Ranking antibody variants against the phosphocarrier protein HPr

HPr is a small protein that relays phosphoryl groups during bacterial sugar uptake. The target here came from Bacillota, and its sequence, possibly one domain of the full protein, was: MEKVTVTVVNAVGLHARPASLLTKLVKGFECDIEVYKNGNDNKRHQPKSILSIMALGAVQGDKLTFEAKGKDEKEAIKAIEDFVRNGCGE

The site lay across two helices and the neighboring loops, including the C-terminal tail. The binder was an antibody Fv, whose heavy (VH) and light (VL) variable domains started as: VH: QVQLVQSGAEVKKPGASVKVSCKASGYPFAFFNIHWVRQAPGQGLEWMGRIFPFDGDTKYAPRLQDRVTMTRDTSTSTVYMELSSLRSEDTAVYYCARVDQMSLQYWGQGTTVTVSS VL: DVVMTQSPLSLPVTLGQPASISCKSSQSLVNNMGLNALNWFQQRPGQSPRRLIYWASNRDSGVPDRFSGSGSGTDFTLKISRVEAEDVGVYYCMQHLQTPLTFGQGTRLEIK

Structure prediction before any mutation:
């Protein structure tokens, strides 16, 4: 299992387009991925589901923790960290 | 590891166009902006614009927006910068760069474009 | 456009001595998270620019700890605590708060 915590830096947060892009990025990986925000690991969301990511309600400044389990878990976590810290395509 | 490899040097006449390529590797190409920056001989750095390869969205420097076009080919992980109606003052080294921390971290080797009559 | 002004434009320095480069922006570079959208680059002769500092004060991996960035808002400083021969080159600040991205004019560091 691989894990990373990153801060949402884009102004609009994980709404509409950033959420769609994140979902498309993570769908390119085979591993199972979960996300929670601001240390609340009891409320986990599925970044491979756009509805789940939208429900996460992440805004600028939130800290997101992604956990990945599977054969490509390291590649997934590295790509996700890179993507989020670069503003989720914004 | 992230790599950007640019096409070779070009010599052009005034009024022509030039198209510089930048092939990316080592990361999910479509999901990160690629920027273009140029540097005239002995001068500073000038931002030209950027492209988001996923959907081809672009922003151009206002000074150049009438003459610059940026495109991409996701199947080859390559972005292109085309500058038209070349003038002698367009003589420069042209760089592509990929973002990190929302800023320019990974740079291509540069492509020299010489515009002379 | 955000205007970036560097000083000095030419900086002769004795080996082993400190160097300091100022960069001022025409407007605040603080984003909604309180981060300063300001980078420092080094360009050695004939080479691509190399990022030294991001978000005003964070040193990139592989950058020697004699380089440090500081400042906030509109006033920023790059310091080299003890100049070495390999530090010769041109230094640029750049803002990325808004497009167009804009660079300072550059500061040429030379060993005297």
């Amino acid at each position: 299992m691989e894990k990373v915590t990153v801060t949402v830096v884009n102004a609009v947060g994980l709404h509409a387009r950033p959420a769609s892009l994140l979902t498309k990025l993570v769908k390119g990986f085979e591993c199972d991925i979960e996300v929670y925000k601001n240390g609340n690991d009891n409320k986990r969301h599925q970044p491979k589901s756009i509805l789940s990511i939208m429900a996460l309600g992440a805004v600028q400044g939130d800290k997101l923790t992604f956990e990945a389990k599977g054969k490509d878990e390291k590649e997934a976590i590295k790509a996700i960290e890179d993507f989020v810290r670069n503003g989720c395509g914004e | 590891q992230v790599q950007l490899v640019q096409s070779g040097a070009e010599v052009k006449k005034p009024g022509a166009s030039v198209k510089v390529s930048c092939k990316a590797s080592g990361y999910p190409f479509a999901f990160f902006n690629i920027h273009w920056v140029r540097q005239a001989p002995g001068q500073g750095l000038e931002w030209m614009g950027r492209i988001f390869p996923f959907d081809g969205d672009t922003k151009y420097a206002p000074r150049l927006q009438d003459r610059v076009t940026m495109t991409r080919d996701t199947s080859t992980s390559t972005v292109y910068m085309e500058l038209s109606s070349l003038r002698s003052e367009d003589t420069a080294v042209y760089y592509c760069a990929r973002v990190d921390q929302m800023s320019l971290q990974y740079w291509g080797q540069g492509t020299t474009v010489t515009v002379s009559s | 456009d955000v205007v970036m002004t560097q000083s000095p434009l030419s900086l002769p320095v004795t080996l082993g001595q400190p160097a300091s480069i100022s960069c001022k922006s025409s407007q605040s570079l603080v984003n909604n998270m309180g981060l300063n959208a300001l980078n420092w680059f080094q360009q050695r002769p004939g080479q691509s620019p190399r990022r030294l500092i991001y978000w005003a004060s964070n040193r990139d991996s592989g950058v020697p700890d004699r380089f440090s960035g500081s400042g906030s808002g509109t006033d920023f400083t790059l310091k080299i605590s003890r100049v070495e021969a390999e530090d010769v080159g041109v230094y640029y600040c750049m803002q990325h708060l808004q497009t167009p991205l804009t660079f300072g004019q550059g500061t040429r560091l030379e060993i005297k």

One HPr helix supplied R17, L21, K24 and L25, and the other supplied A79, D82, F83, R85 and N86. In the starting design, the three VH binding loops, CDR-H1, CDR-H2 and CDR-H3, made most of the contacts, while VL reached an edge around HPr Q60. Antibody residues carry a VH or VL label and are numbered sequentially along each chain.

Each trial made one swap in the current lead, the best design up to that point. All structures and binding changes came from a model's predictions, and none was measured.

Trial 1 was VH F54I, at a CDR-H2 phenylalanine that rested against HPr L21 and K24. If this swap was made, the prediction went, the antibody would bind about equally well, so the starting design stayed. Isoleucine kept the contact with HPr L21 and gave up K24, suggesting that a smaller hydrophobic side chain was enough here.

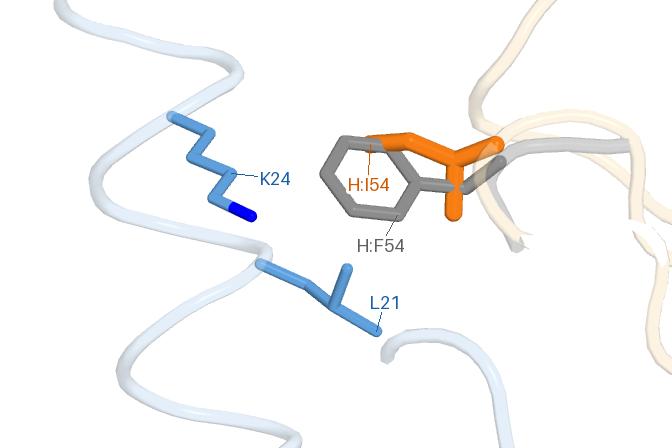
VH F54I beside HPr L21 and K24, with the old side chain in gray, the new one in orange and target residues in blue. Only one of the repeated predictions is pictured each time, with dashes for its possible hydrogen bonds; the discussion ignores those that don't recur across predictions.

Trial 2 was VH Q101Y, in CDR-H3. The glutamine lay against HPr R85 and made a backbone hydrogen bond to N86. Taken on its own, the swap appeared to favor predicted binding strongly, and the variant became the current lead. Tyrosine preserved both contacts and added a hydrogen bond to HPr R85, while neighboring VH D100 gained one to HPr N86. The ring probably offered the arginine a broad surface to lie against while still allowing polar contact.

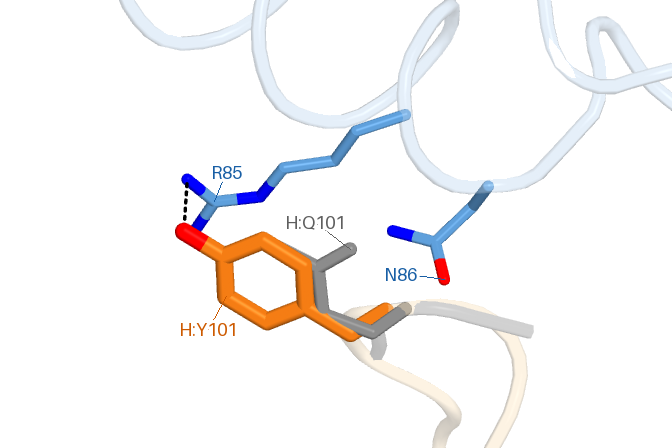
VH Q101Y with HPr R85 and N86.

Trial 3, VH F32Y, added a hydroxyl to a CDR-H1 ring that touched HPr D82 and F83. Predicted affinity went down, and the swap was dropped. Tyrosine hydrogen-bonded to HPr D82 but left F83. Other contacts rearranged too: VH R50 and F52 gained some, while VH P28 lost HPr L25 and A79, and VH F31 lost HPr K24. Fitting the longer side chain may have unsettled CDR-H1.

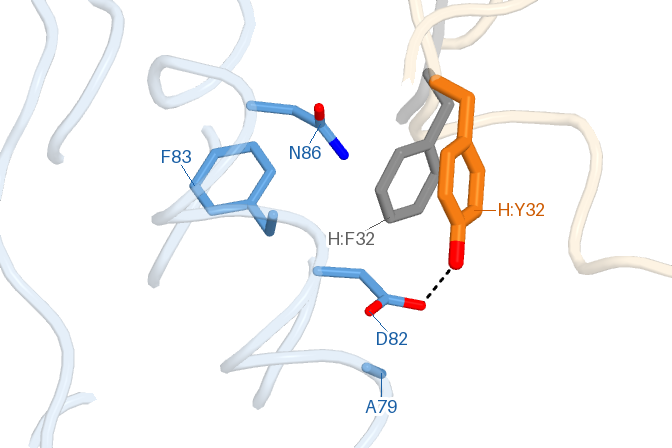
VH F32Y among HPr A79, D82, F83 and N86.

Trial 4 was VH N33F, at a CDR-H1 asparagine that only grazed HPr E90. With phenylalanine in place, the antibody plausibly bound better in the model, and the swap joined VH Q101Y in the current lead. The ring settled against HPr G89 and E90, although VH F52 lost touch with HPr R17. It likely filled spare room beside the tail, where glycine leaves the backbone accessible to a flat side chain.

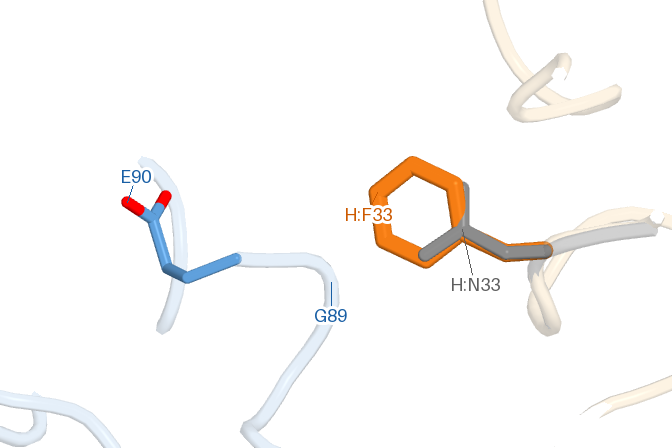
VH N33F next to HPr G89 and E90.

Trial 5, VH D57R, reversed the charge of a CDR-H2 residue with no consistent target contact. Next to the current lead, the variant was predicted to bind about equally well, and it was not kept. Arginine hydrogen-bonded to the backbone of HPr G89 but also approached the positive charge of HPr R17. The two effects may have canceled.

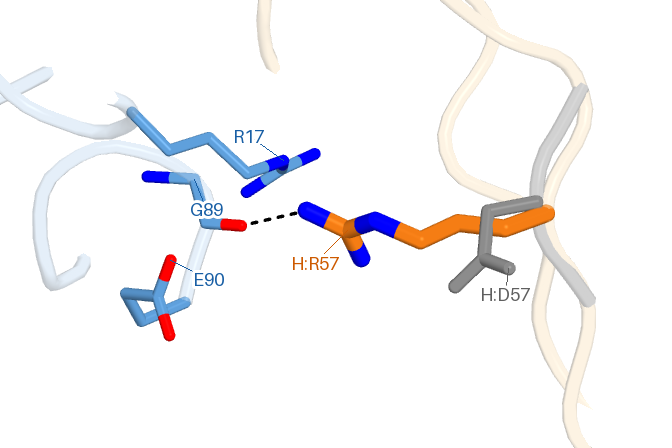
VH D57R with HPr R17, G89 and E90.

Trial 6 was VH D100L. This CDR-H3 aspartate sat near the like charge of HPr D82, formed a salt bridge with R85 and hydrogen-bonded to N86, partly through the backbone. If leucine replaced it, the antibody was expected to bind worse, so aspartate stayed. Leucine touched only HPr D82, and VH V99 lost HPr N86. Relief from charge repulsion and new contacts elsewhere apparently could not repay the lost polar network.

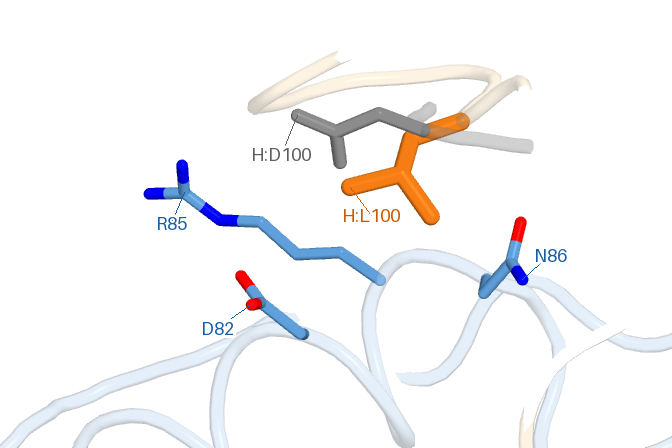
VH D100L beside HPr D82, R85 and N86.

Trial 7, VH F32L, returned to the phenylalanine lying against HPr D82 and F83. By itself, this swap appeared to favor binding in the model, and it was carried forward with VH N33F+Q101Y. Leucine retained HPr D82 and traded F83 for N86. Given the tyrosine result, a compact nonpolar side chain seemed to fit this stretch of helix more comfortably than a ring.

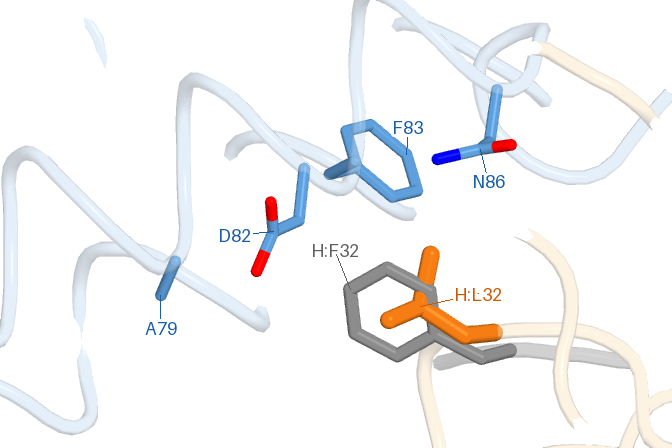
VH F32L among HPr A79, D82, F83 and N86.

Trial 8, VH D100S, put a small polar residue in place of the aspartate that engaged HPr R85 and N86 near D82. Computed affinity fell, and the current lead stood. Serine held only the backbone hydrogen bond to HPr N86. Both replacements at this position had lost the salt bridge and the additional hydrogen bond, pointing to the carboxylate as the useful feature.

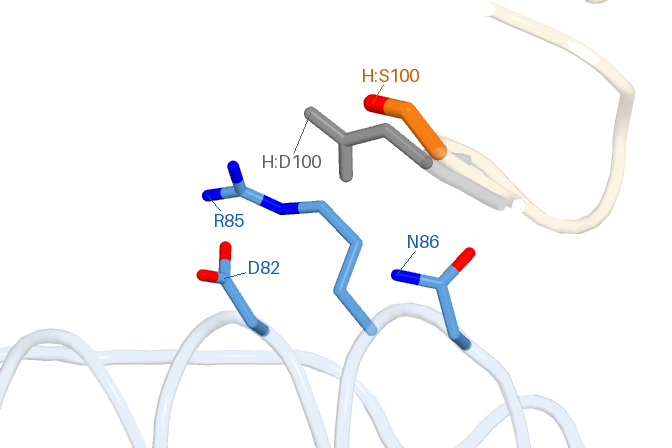
VH D100S with HPr D82, R85 and N86.

Trial 9 was VH Q105G, at a CDR-H3 glutamine that made no lasting contact with HPr. With glycine there, modeled binding was plausibly about the same, and the swap was set aside. Glycine made no lasting contact either. VH D100 lost a hydrogen bond to HPr N86, which hinted that its salt bridge mattered more than that bond.

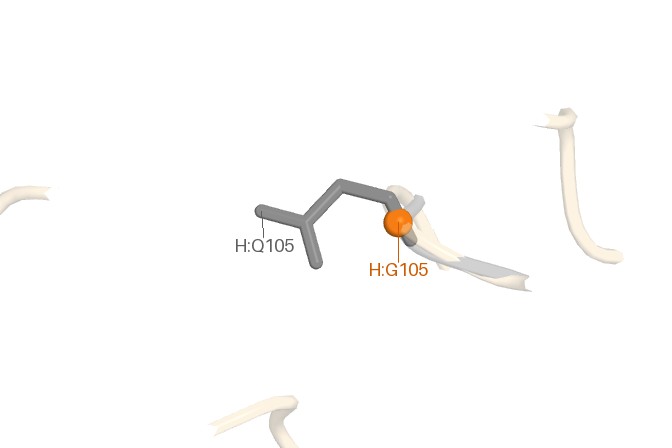
VH Q105G, with no HPr residue near enough to draw.

Trial 10 was VH F52P, at a CDR-H2 ring that contacted HPr L21 and G89. Compared with the current lead, the variant was predicted to bind worse, and phenylalanine remained. Proline had no stable contact with the target. It was probably too short to span helix and tail, and its constrained backbone may also have suited the loop poorly.

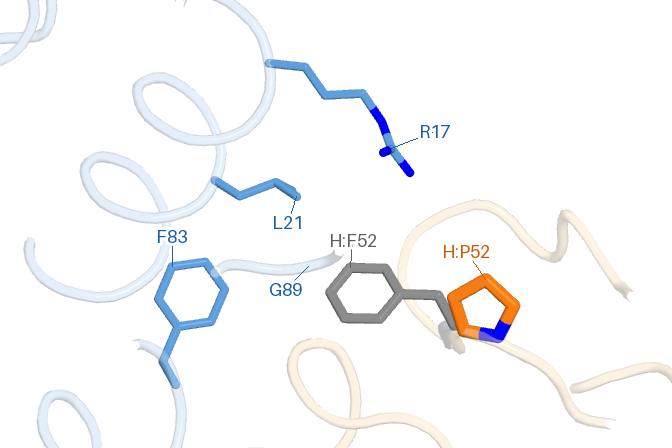
VH F52P near HPr R17, L21, F83 and G89.

Trial 11 was VH R98N, at the base of CDR-H3. The arginine had formed a salt bridge with HPr D82 in the starting design but only brushed it in the current lead. If it became asparagine, the model predicted, binding would be far worse, so the swap was dropped. Asparagine made no steady contact and the antibody shifted, separating VH P28 from HPr L25 and VH F33 from HPr E90, and breaking the backbone bond from VH D100 to HPr N86. Arginine may have supported the loops or offset the nearby negative charges.

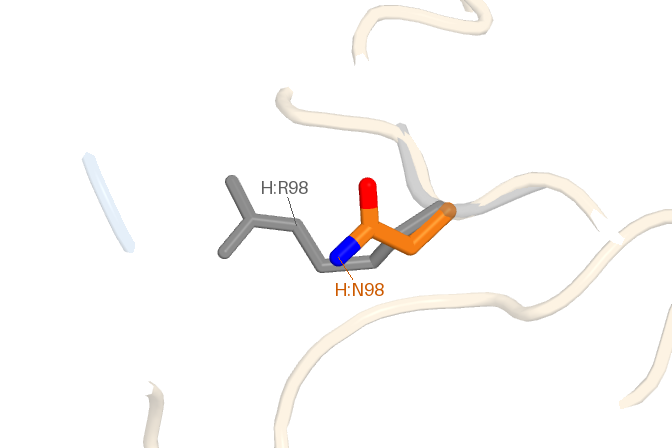
VH R98N, with the earlier antibody laid onto the new pose and no HPr residue close enough to draw.

Trial 12, VH F31W, enlarged a CDR-H1 ring nestled against HPr K24, L25 and F83. Taken alone, the swap appeared neutral for predicted binding and was not adopted. Tryptophan kept those partners and reached HPr L21, and VH F52 and D57 gained contacts too. However, VH P28 came away from HPr L25 and A79, so the extra bulk seemed to exchange one set of contacts for another.

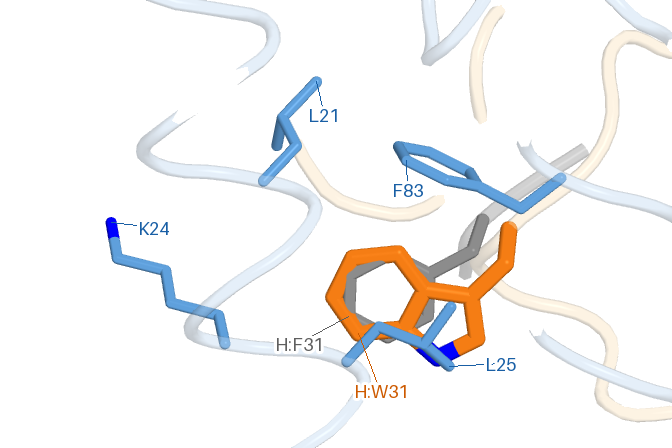
VH F31W against HPr L21, K24, L25 and F83.

Trial 13, VH F31A, cut the same side chain on HPr K24, L25 and F83 back to a methyl group. Predicted affinity dropped sharply, and the current lead was retained. The model could not place this variant on HPr with confidence, so its contacts could not be read. A reasonable inference was that the ring had anchored the antibody between the two helices.

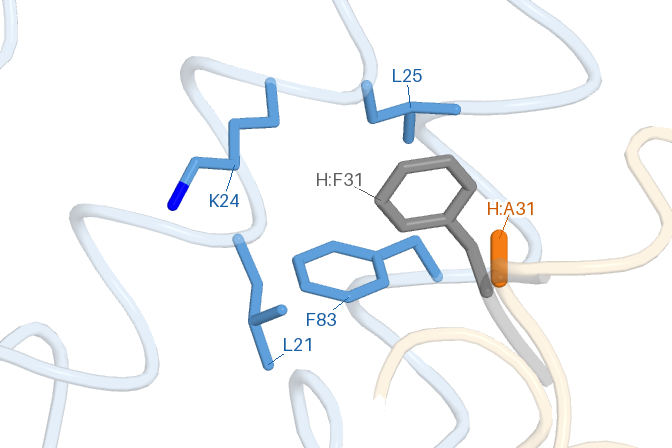
VH F31A laid onto the earlier design's pose, with HPr L21, K24, L25 and F83.

Trial 14, VH F31I, replaced that ring on HPr K24, L25 and F83 with a branched hydrophobic side chain. With isoleucine in place, the antibody plausibly bound far worse in the model, and phenylalanine stayed. Isoleucine touched HPr L25, A79 and F83 but missed K24. VH P28 lost its packing and VH D100 its backbone bond to HPr N86, though VL N32 gained a hydrogen bond to HPr Q60. Hydrophobicity alone seemed insufficient, since only aromatic rings had served well here.

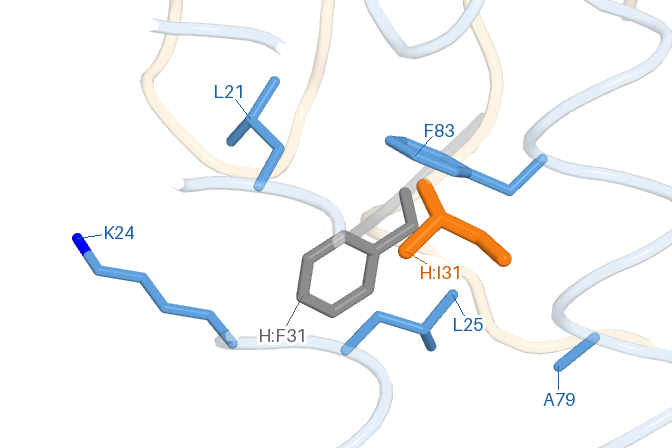
VH F31I among HPr L21, K24, L25, A79 and F83.

Trial 15 was VH F33H, at the ring lying along HPr G89 and E90. Beside the current lead, this variant was expected to bind about as well, and it was not carried forward. Histidine touched only HPr G89. Considered with the original asparagine, this suggested that covering the glycine with a ring counted for more than reaching the glutamate.

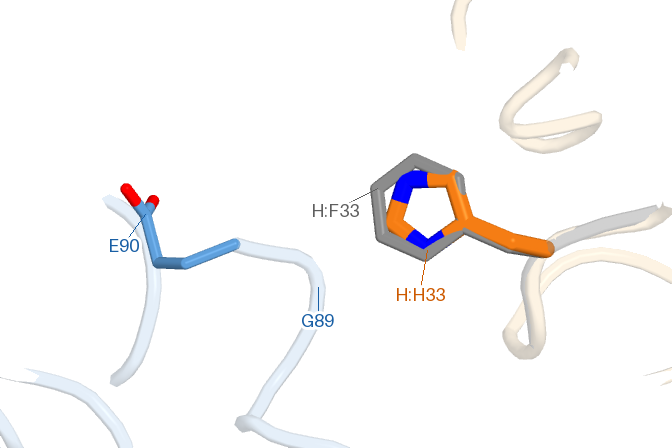
VH F33H next to HPr G89 and E90.

Trial 16, VH F54Y, revisited the phenylalanine on HPr L21 and K24. If tyrosine took its place, predicted binding was about equal, leaving the current lead unchanged. The new ring had the same partners, and its hydroxyl found no hydrogen bond on the target. All three residues tried here covered HPr L21, which may have been all the position required.

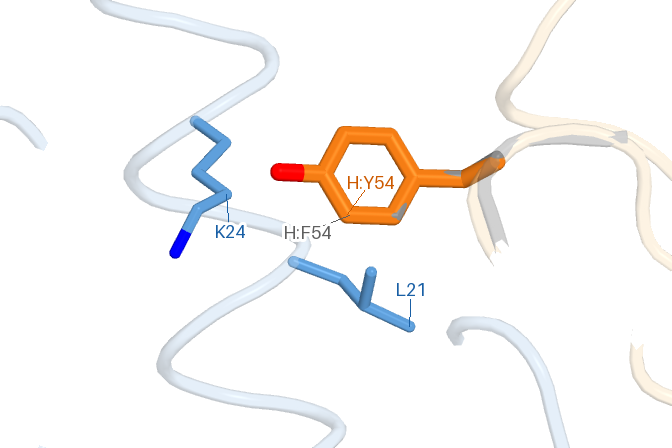
VH F54Y beside HPr L21 and K24.

Trial 17 was VH S103Y, at a CDR-H3 serine in marginal contact with HPr N86. On its own, the swap appeared to disfavor modeled binding heavily, and it was discarded. Tyrosine likewise just skimmed HPr N86, so the contacts did not explain the loss. Crowding within the antibody was one possibility.

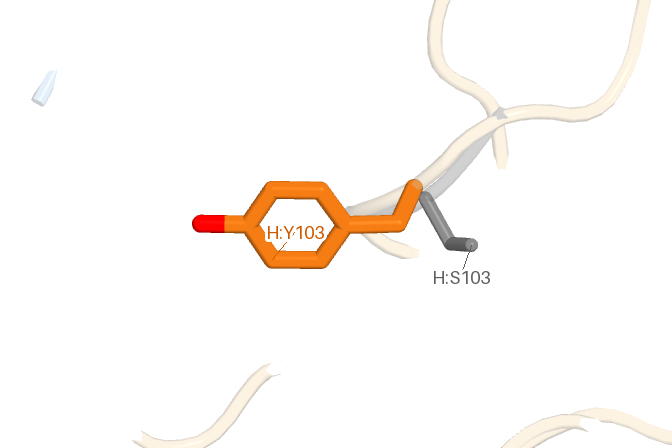
VH S103Y, with no HPr residue close enough to show.

Trial 18, VL N32Q, lengthened a CDR-L1 side chain that lightly touched HPr Q60. Computed affinity stayed roughly flat, and asparagine was kept. Glutamine made only glancing contact with HPr A11 and Q60, probably too little to matter at this edge of the site.

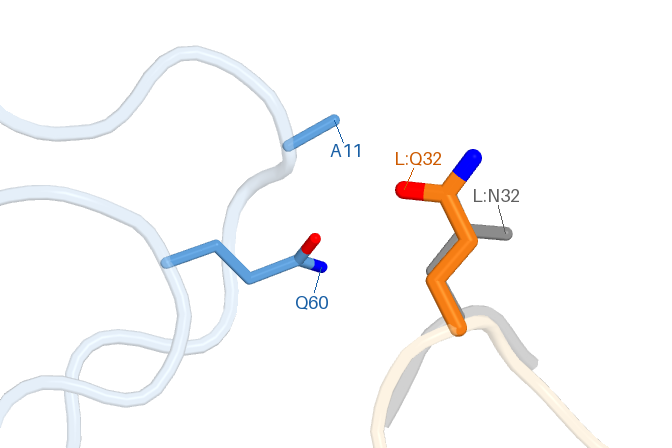
VL N32Q near HPr A11 and Q60.

The best design in the series was VH F32L+N33F+Q101Y, with VL unchanged. Its interface was modeled with confidence, and it was predicted to bind far better than the start. Its sequence was: VH: QVQLVQSGAEVKKPGASVKVSCKASGYPFAFLFIHWVRQAPGQGLEWMGRIFPFDGDTKYAPRLQDRVTMTRDTSTSTVYMELSSLRSEDTAVYYCARVDYMSLQYWGQGTTVTVSS VL: DVVMTQSPLSLPVTLGQPASISCKSSQSLVNNMGLNALNWFQQRPGQSPRRLIYWASNRDSGVPDRFSGSGSGTDFTLKISRVEAEDVGVYYCMQHLQTPLTFGQGTRLEIK

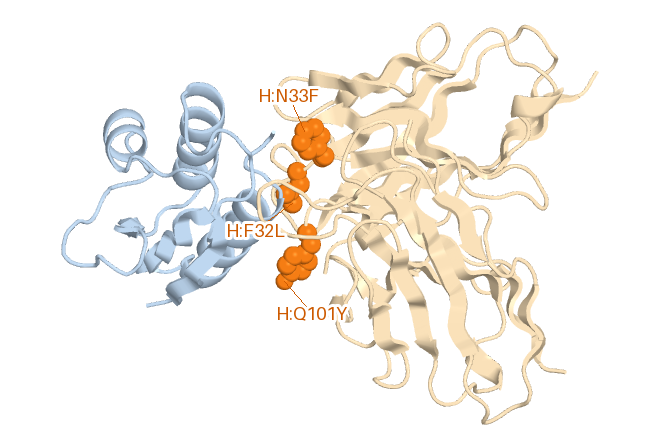
The whole final complex, with HPr in pale blue, the antibody in pale orange and the side chains that differ from the start as orange spheres.

The predictions favored a binder that combined aromatic packing with a polar grip on HPr R85 and N86. The patch formed by HPr K24, L25 and F83 called for a ring at VH 31, either phenylalanine or tryptophan. VH F52 linked HPr L21 to the tail, and phenylalanine or histidine at VH 33 covered HPr G89. At VH 32, leucine fared better than either ring tried. The polar grip was best with aspartate at VH 100 and tyrosine at VH 101, alongside backbone hydrogen bonds from CDR-H3 to HPr N86. VH 54, 57 and 105 and VL 32 tolerated the swaps tried without a clear gain.

The predictions argued against alanine or isoleucine at VH 31, tyrosine at VH 32, proline at VH 52 and removing the carboxylate at VH 100. They also favored keeping VH R98 and the small VH S103: both had little direct contact with HPr in the best design, yet the one swap tried at each carried a large cost in predicted binding.